# A minibinder against Pseudomonas YhbS

The surface this binder covers on YhbS, a predicted N-acetyltransferase from Pseudomonas, is a mixture of helix, strand and loop. Exposed hydrophobic side chains lie among polar ones, many of them acidic. The binder is a 73-residue miniprotein with four strands and a helix.

Target sequence, possibly one domain of the protein: MHVLIRAATVDDVDTLITIRTSVVQNHLSVEQMADLGITPQVLIDALRTARCAWVAEVDGQASAFSMVDLEAGEVFAMFVLPTHENLGLGRRLMAEAEAALFEHHDRVYLVTDGRDGIRANGFYQRLGWLKAGGADGDDVRYEKRRAR

Starting binder sequence: RRLQPEDLAPTSARVRGDRVVLRYRVPELTEEVREVGRAIAERLARKGYRKVRLIFRERDDGKAEIIIRQERQ

Predicted structure:
């Protein structure tokens, strides 16, 4: 098994949409993404502006991605295909996202589902993220500071 | 030129069951931004999303958010 982590380019936009629409948790269809304003052009523009997303390939298959908002200091996307979970892809994609954000910020954040027993909470905590309070609804905010 | 709904992309879209929550980060809550928020919410309602609720929120860092909560069919 060969894992490659690489920066996303505009050529990856269809791949990112495919991964985003193939997850079970937090699922959106292509039509729903369009309705909500998450379009191919929005992704193209973001990728042209900055190195703000990373793709994990397993044996040549794009299987996960992360994406950040560099200005805000936020990780706003972290998605892994159900068939490729538990391979450490999330950890490696978060490492790239964190490194990029810490070039510009001392403190970075993300928002995720805050319900007890949701696997994502344990994942972020093991990566050194700390709960920083509630967000809207059942969401929770995690923060991480640059290492000294 | 005036800010249009298509000039804003959500910074997050979270889904739990039928509930969808969108967040848009904005520098401040001007009247122009509020008008765009209302236009986005109206567009979603026309597309068949239910219980569309628009929230404007100031953040502790001096920036602001538009939050739109809705339910999909």
């Amino acid at each position: 098994m060969h894992v490659l982590i690489r920066a996303a380019t505009v050529d990856d936009v269809d791949t990112l949409i495919t991964i985003r629409t193939s997850v079970v948790q937090n699922h959106l269809s292509v039509e729903q993404m369009a309705d909500l304003g998450i379009t191919p052009q929005v992704l193209i523009d973001a990728l042209r502006t900055a190195r703000c997303a990373w793709v994990a390939e397993v044996d040549g298959q794009a299987s996960a991605f992360s994406m950040v908002d560099l200005e805000a200091g936020e990780v706003f996307a972290m998605f892994v295909l159900p068939t490729h979970e538990n391979l450490g892809l999330g950890r490696r994609l978060m490492a790239e996202a964190e490194a990029a954000l810490f070039e510009h910020h001392d403190r970075v954040y993300l928002v995720t589902d805050g319900r007890d027993g949701i696997r994502a909470n344990g994942f972020y905590q093991r990566l050194g993220w700390l709960k920083a309070g509630g967000a809207d609804g059942d969401d929770v905010r995690y923060e991480k500071r640059r290492a000294r | 030129r005036r800010l249009q709904p298509e000039d804003l992309a959500p910074t997050s879209a979270r889904v739990r069951g039928d509930r969808v929550v969108l967040r848009y980060r904005v520098p401040e809550l001007t009247e122009e931004v509020r008008e765009v928020g209302r236009a986005i919410a109206e567009r979603l309602a026309r597309k068949g999303y239910r219980k569309v609720r628009l929230i404007f929120r100031e953040r502790d860092d001096g920036k602001a958010e538009i939050i739109i909560r809705q339910e999909r069919q």

Every structure here is computed, and every gain, loss or lack of change is an estimate rather than a measurement.

At the start, the binder's first strand touches the target's Asn26, Leu28 and Val111. Its second strand meets the target's Leu36, Asp69 and Glu74, and the end of its helix lies against the target's Asp35. All mutations are in the binder. Each variant is built on and compared with the current lead, initially the starting design.

## The binder's periphery and the target's Asp35 and Leu36

The first variant changes glutamate 6 to aspartate, in a loop, and glycine 37 to alanine, in the helix. Neither original residue has a steady contact with the target. By the model, this variant is more likely to bind, and it becomes the current lead with both mutations. The new residues also stay clear of the target, so contacts do not explain the gain. Alanine may steady the helix, since it generally suits helices better than glycine.

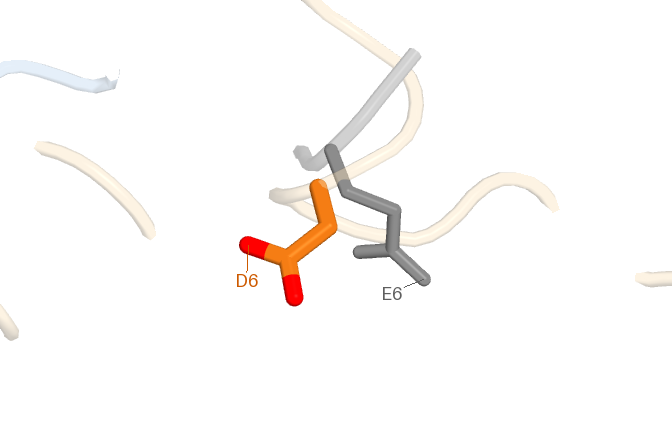
Glutamate 6 to aspartate, with the old side chain gray and the new one orange; target residues, blue in the close-ups, are too distant to appear here. Here and below, any dashes link polar atoms that lie close in one sampled model; the text counts only contacts that most of the models share.

Next come arginine 19 to histidine and tyrosine 49 to histidine. Arg19, on the second strand, grazes the target's loop from Asp136 to Asp139, while Tyr49, just past the helix, packs against and hydrogen-bonds to the target's Asp35. The model rates the pair far less likely to bind and cannot place the binder reliably. Histidine is shorter than either residue and mostly uncharged, so it may serve both acidic sites poorly.

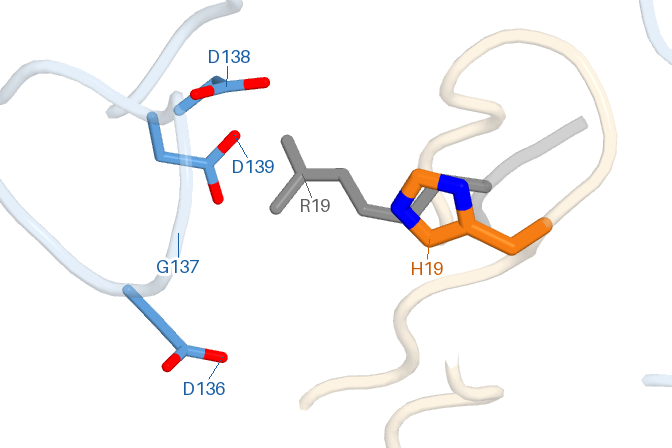
Arginine 19 to histidine, beside the target's Asp136, Gly137, Asp138 and Asp139.

Arginine 25 to threonine is paired with lysine 47 to glutamate. Arg25, on the second strand, forms salt bridges with the target's Asp69 and Glu74 and a hydrogen bond with its Tyr109. Lys47, in the helix, forms a salt bridge with the target's Asp35. Binding is less likely, by the model. Thr25 only brushes the target, and Glu47 puts a negative charge beside Asp35. The binder's Tyr49 loses its hydrogen bond to that aspartate, although its Arg43 gains one to the backbone there. Giving up positive charge at two acidic sites probably accounts for the decline.

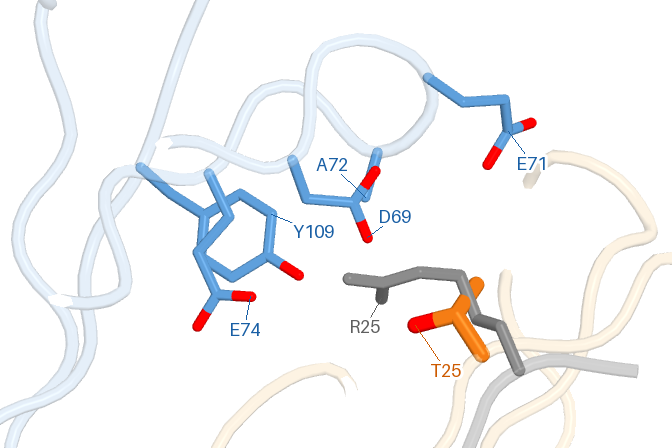
Arginine 25 to threonine, with the target's Asp69, Glu71, Ala72, Glu74 and Tyr109.

Another variant changes leucine 22 to glutamine and lysine 47 to proline. Leu22, on the second strand, rests on the target's Leu36, and Lys47 pairs with its Asp35. The result is much less likely to bind, by the model, with no dependable binding arrangement. Glutamine makes a hydrophobic contact polar, while proline removes a charge and may distort the helix. Either could be responsible.

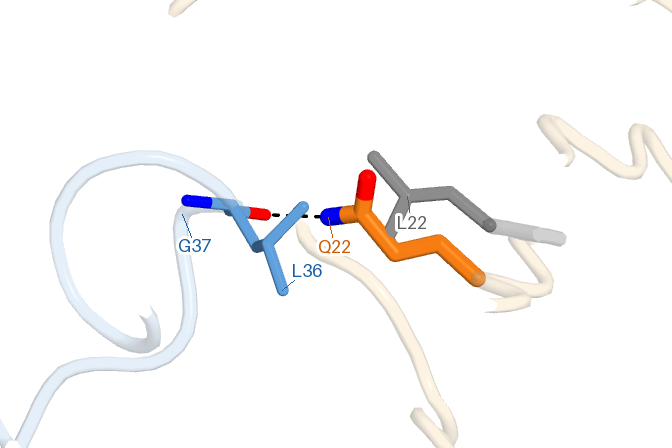
Leucine 22 to glutamine, near the target's Leu36 and Gly37.

Leucine 22 to tyrosine and tyrosine 24 to leucine exchange two side chains on the same strand. Leu22 sits against the target's Leu36, which Tyr24 only skims. The model finds binding far less likely and settles on no clear placement. The binder's composition is unchanged, which suggests that the location of each shape matters, whether for the interface or for the binder's own fold.

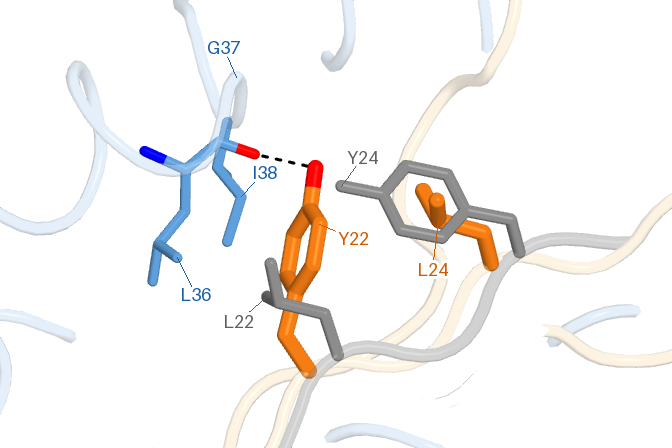
Leucine 22 to tyrosine and tyrosine 24 to leucine, by the target's Leu36, Gly37 and Ile38.

## The target's Val111, Leu28 and Leu36

Arginine 14 to histidine comes with lysine 63 to tryptophan. Arg14, on the first strand, packs against the target's Val111, and Lys63, on the fourth, forms a salt bridge with its Glu71. The modelled chance of binding falls sharply, and the binder's position becomes uncertain. Two long, positively charged side chains give way to rings, plausibly a poor trade on this acidic surface.

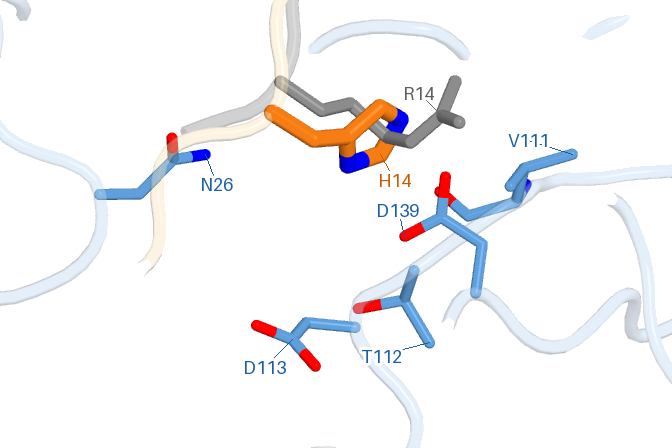
Arginine 14 to histidine, with the target's Asn26, Val111, Thr112, Asp113 and Asp139.

The next mutations are alanine 13 to leucine and arginine 72 to alanine. Ala13, on the first strand, lightly touches the target's Arg20, Leu28 and Ile38. Arg72, in the binder's tail, hydrogen-bonds to the target's Gln32 and the backbone of its His27. By the model, this design is far less likely to bind, and no trustworthy complex emerges. Leucine may crowd a space that fits alanine, and an alanine side chain cannot replace arginine's hydrogen bonds.

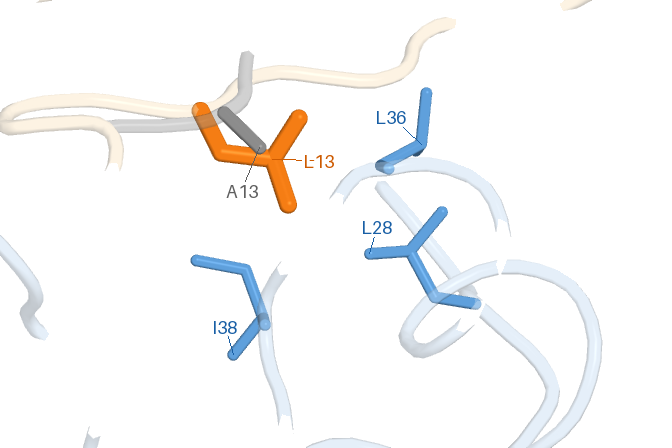
Alanine 13 to leucine, facing the target's Leu28, Leu36 and Ile38.

Leucine 22 to isoleucine is combined with tyrosine 49 to glutamate. The original residues contact the target's Leu36 and Asp35, respectively. Binding becomes much less likely in the model, which offers no reliable docking. Glutamate would be expected to repel Asp35, so this result cannot show whether isoleucine alone is tolerated.

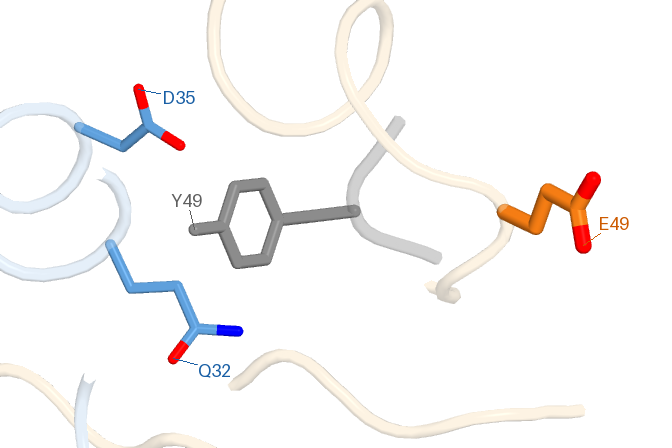
Tyrosine 49 to glutamate, with the variant overlaid on the earlier design's pose near the target's Gln32 and Asp35.

Leucine 22 to valine and tyrosine 24 to glutamate again alter the residue that packs on the target's Leu36 and the neighbor that grazes it. The model judges this pair far less likely to bind and leaves the complex unresolved. A shorter side chain and a new charge may together strip hydrophobic cover from Leu36.

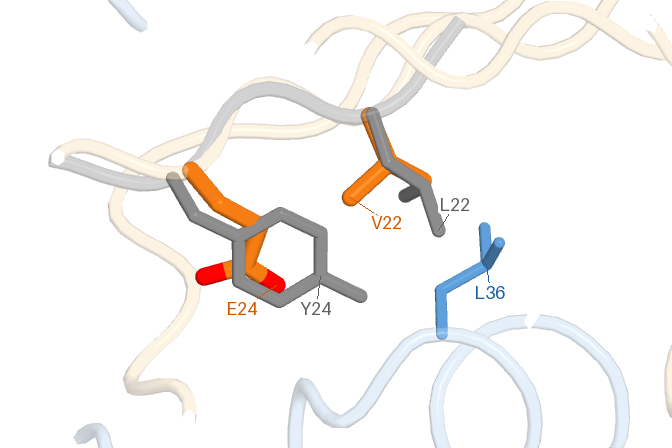
Leucine 22 to valine and tyrosine 24 to glutamate, beside the target's Leu36.

A further variant changes arginine 14 to lysine and arginine 69 to tyrosine. Arg14 lies on the target's Val111, while the binder's Arg69, on the fourth strand, just reaches the target's Asp136 and Gly137. It is less likely to bind, by the model. Lys14 only grazes Val111 and its neighbors, and Tyr69 has no steady contact. The binder's Val15 also loses its packing and backbone hydrogen bond with the target's Asn26, though its Leu44 gains contact with the target's Leu36. Lysine keeps the charge, so arginine's reach and flat guanidinium group may matter too.

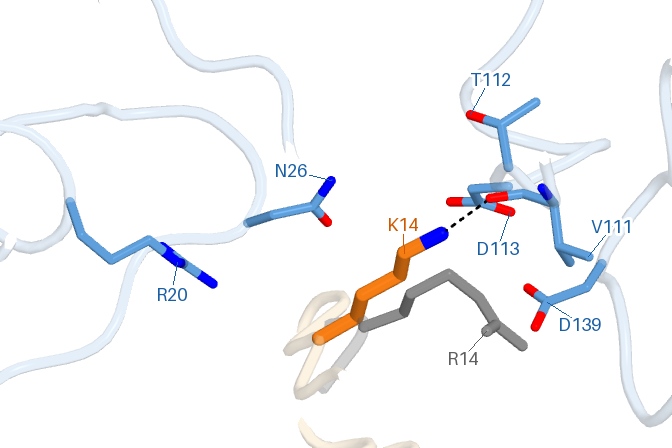
Arginine 14 to lysine, among target residues including Asn26, Val111, Thr112 and Asp113.

## The binder's helix and first strand

Aspartate 6 to glycine accompanies arginine 38 to glutamate. These loop and helix residues have no lasting contact with the target. The model makes this variant more likely to bind, and both mutations pass into the new current lead. Neither new residue touches the target, but the first strand gains contacts: the binder's Ser12 with the target's Phe76, Ala13 with its Ile38, and Arg16 with the backbone of its Val111. Arg16 also leaves the similarly charged target Arg115, and the binder's Ala9 loses contact with the target's Val42. The benefit appears indirect, perhaps through how the strand is seated.

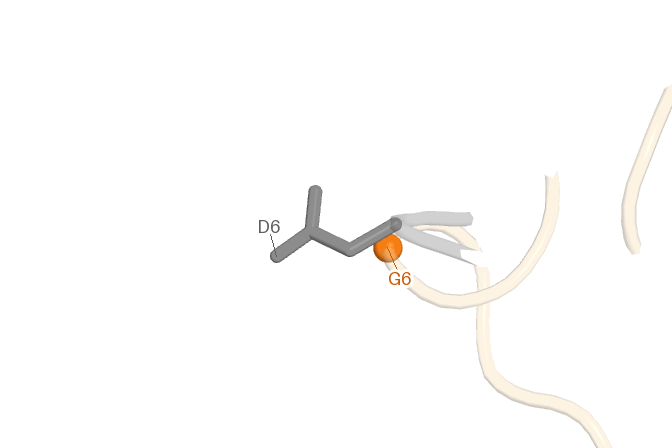
Aspartate 6 to glycine, with no target residue near enough to be drawn.

Serine 12 to phenylalanine is tried with arginine 46 to glutamate. Ser12 packs against the target's Phe76, and the binder's Arg46, in the helix, has no steady target contact. By the model, binding is far less likely. Phe12 still touches Phe76 and Glu46 makes no contact, but the binder loses hydrogen bonds from Arg16, Gly17 and Tyr49 to the target's Val111, Asn26 and Asp35, respectively. Its Arg14 takes over the bond to Val111. The larger ring may nudge the strand out of place, though the helix mutation could also contribute.

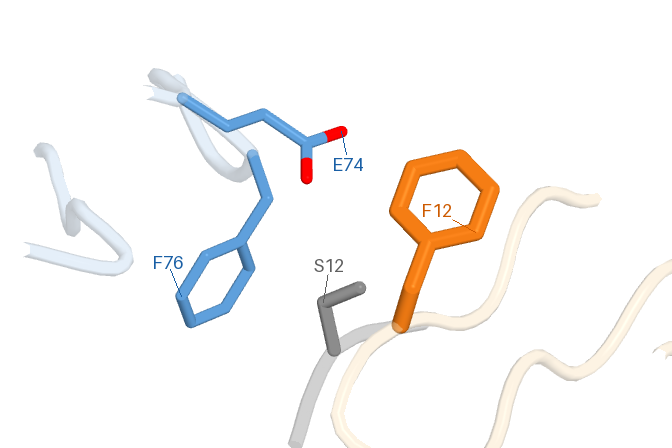
Serine 12 to phenylalanine, next to the target's Glu74 and Phe76.

Arginine 14 to tyrosine is joined by arginine 69 to asparagine. In the current lead, Arg14 forms salt bridges with the target's Glu74 and Asp139 as well as packing on its Val111, and the binder's Arg69 rests against the target's Asp136. This combination is much less likely to bind, according to the model. Tyr14 keeps the packing without the salt bridges, and Asn69 loses touch with the target. The binder's Arg16 and Gly17 lose their hydrogen bonds too. Packing alone seems insufficient at position 14.

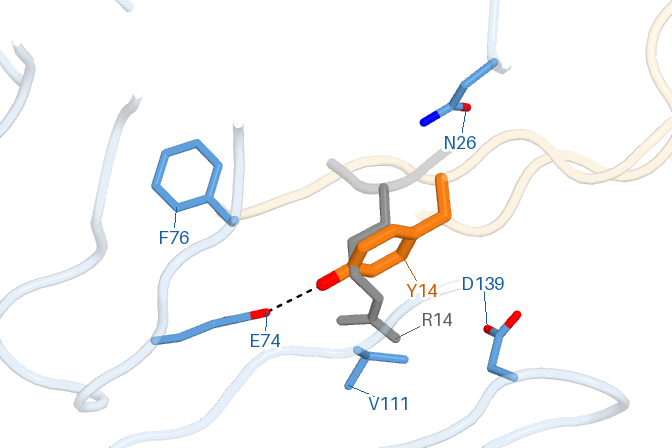
Arginine 14 to tyrosine, with the target's Asn26, Glu74, Phe76, Val111 and Asp139.

At the end of the first strand, a variant changes arginine 16 to isoleucine and glycine 17 to proline. Arg16 hydrogen-bonds to the backbone of the target's Val111 and packs on its Thr112 and Asp113. Gly17 makes a backbone hydrogen bond with the target's Asn26. The model considers binding far less likely and finds no convincing placement. Proline lacks an amide hydrogen and cannot adopt many of glycine's backbone angles, so it may disrupt this turn.

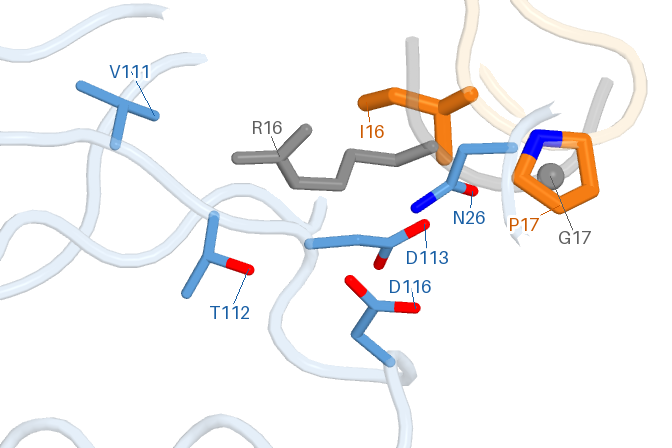
Arginine 16 to isoleucine and glycine 17 to proline, overlaid on the earlier design's pose near the target's Asn26, Val111, Thr112 and Asp113.

Arginine 16 to isoleucine appears again, now with glutamate 58 to serine. Arg16 contacts the target from Val111 to Asp113, while Glu58, on the third strand, has no steady partner there. By the model, this variant is more likely to bind, and it takes over as the current lead with both mutations. Ile16 packs against the target's Val111, Thr112, Asp113 and Asp139, and Ser58 makes no contact. The binder's Ser12 gains a hydrogen bond to the target's Glu74 and its Ala9 returns to the target's Val42, while its Arg19 loses a salt bridge with the target's Asp113.

Isoleucine suits strands and may fit this patch well, although Ser58 could share the credit. The result also points to proline as the likelier cause of the preceding loss.

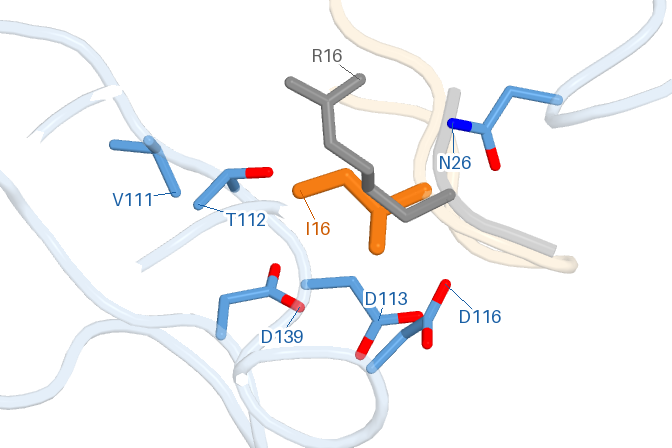
Arginine 16 to isoleucine, with target residues including Val111, Thr112, Asp113 and Asp139.

Arginine 14 to phenylalanine is paired with arginine 53 to glutamine. Arg14 forms a salt bridge with the target's Glu74 and packs on its Val111, whereas Arg53, on the third strand, has no steady target contact. The modelled likelihood of binding drops steeply. Phe14 packs on the target's Val111 and Thr112 but cannot pair with Glu74, and Gln53 stays out of contact. The binder's Lys63 also loses its salt bridge with the target's Glu71. As with tyrosine, a ring seems to replace only part of what arginine supplies.

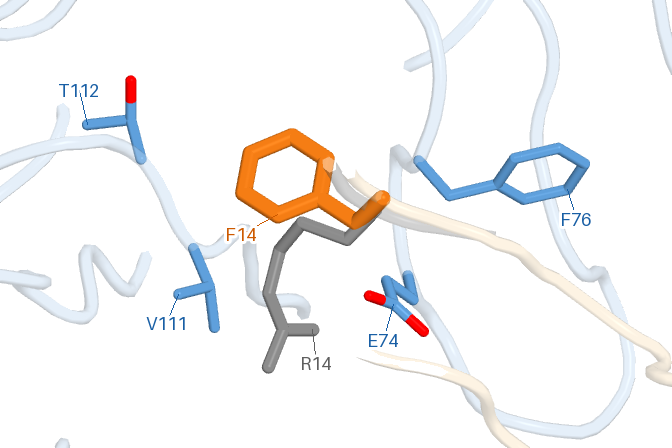
Arginine 14 to phenylalanine, near the target's Glu74, Phe76, Val111 and Thr112.

## The target's loops at Gly37 and Asn26

Proline 10 to glutamine comes with leucine 22 to valine. Pro10, just before the first strand, lies against the target's Gly37, and Leu22 against its Leu36. The variant is far less likely to bind, by the model. The binder shifts, leaving Gln10 brushing the target's Ala46, Val68, Asp69 and Phe76. Val22 still packs on Leu36, and new contacts form at the binder's Arg23 and Tyr24. However, its Ala9 leaves the target's Val42, and its Thr11 and Ser12 lose hydrogen bonds to the target's Asp69 and Glu74. Proline's rigidity may help position this segment, but valine also featured in an earlier large loss.

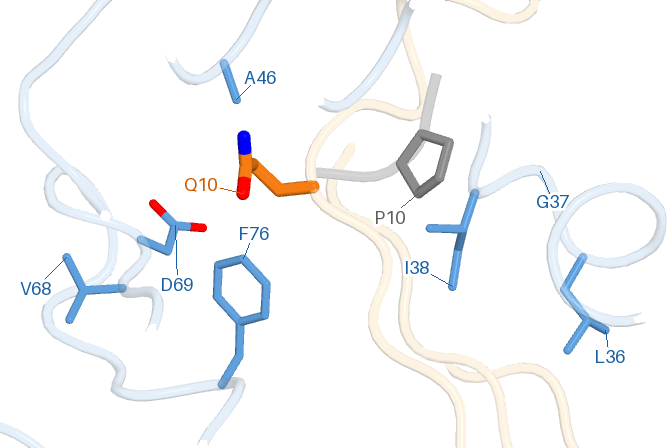
Proline 10 to glutamine, with target residues including Gly37, Ala46, Val68, Asp69 and Phe76.

Valine 15 to glutamine is combined with arginine 19 to histidine. Val15 packs on the target's Asn26 and Leu28 and makes a backbone hydrogen bond to Asn26. Arg19 forms a salt bridge with the target's Asp139, despite lying near its Arg115. The model finds binding much less likely. Gln15 keeps the packing but not the hydrogen bond, and His19 only grazes Asp139. The binder's Arg14 trades its salt bridge for hydrogen bonds to the target's backbone, and its Arg72 lets go of the target's His27 and Gln32. These scattered losses suggest a less secure seat for the binder.

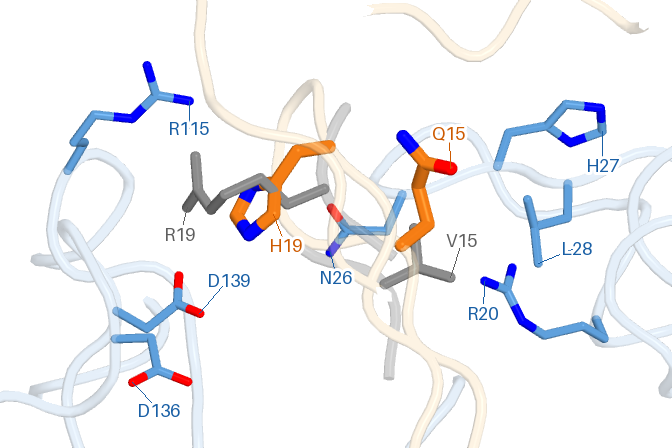
Valine 15 to glutamine and arginine 19 to histidine, with target residues including Asn26, Leu28, Arg115 and Asp139.

Valine 15 to tryptophan is tried alongside arginine 59 to histidine. Val15 holds against the target's Asn26 and Leu28, and Arg59, on the third strand, forms a salt bridge with its Glu71. By the model, binding is far less likely, with no reliable geometry for the complex. Tryptophan may be too bulky for valine's place, and histidine probably weakens the attraction to Glu71.

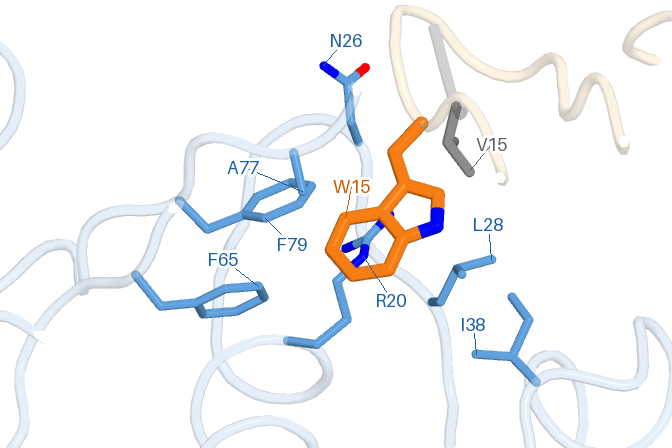
Valine 15 to tryptophan, overlaid on the earlier design's pose among target residues including Arg20, Asn26, Leu28 and Ile38.

## The whole interface

The best design is the variant that combines arginine 16 to isoleucine with glutamate 58 to serine. It also carries glycine 37 to alanine, arginine 38 to glutamate, and glycine at position 6 in place of the original glutamate. By the model, it is far more likely to bind than the starting design, and its interface is predicted with confidence. Of the changed residues, only Ile16 is in steady contact with the target.

Final binder sequence: RRLQPGDLAPTSARVIGDRVVLRYRVPELTEEVREVAEAIAERLARKGYRKVRLIFRSRDDGKAEIIIRQERQ

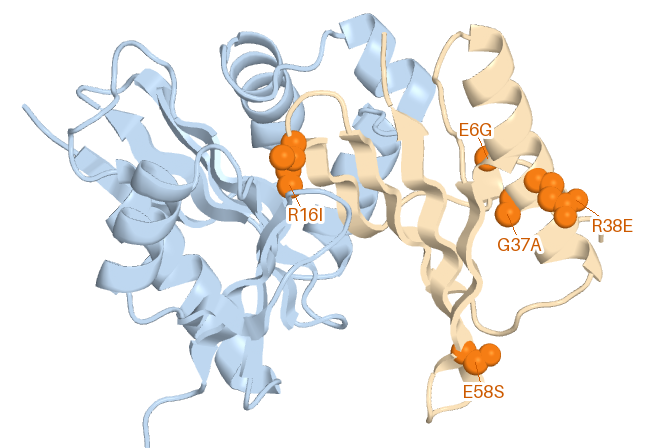
The final complex, with the target pale blue, the binder pale orange and the side chains that differ from the start as orange spheres.

Because mutations come in pairs, preferences at single positions remain inferences. The predictions favor a closely fitted first strand on the binder: small residues at 12 and 13, arginine at 14 for the target's Glu74 and Val111, valine at 15 for its Asn26 and Leu28, and isoleucine at 16 for the stretch from Val111 to Asp113. Proline at 10 and glycine at 17 flank this strand.

They also favor leucine at binder position 22 against the target's Leu36, with Lys47 and Tyr49 meeting the target's Asp35. The target's Asp69, Glu71, Glu74 and Asp139 are matched by long, positively charged side chains at binder positions 19, 23, 25, 59 and 63, though 23 is untested. The binder's Arg72 adds hydrogen bonds at the target's His27 and Gln32.

The predictions argue against acidic residues facing the target's Asp35, bulky replacements at binder positions 12 to 15, proline at 17 or 47, and removing the positive charges that meet the target's carboxylates.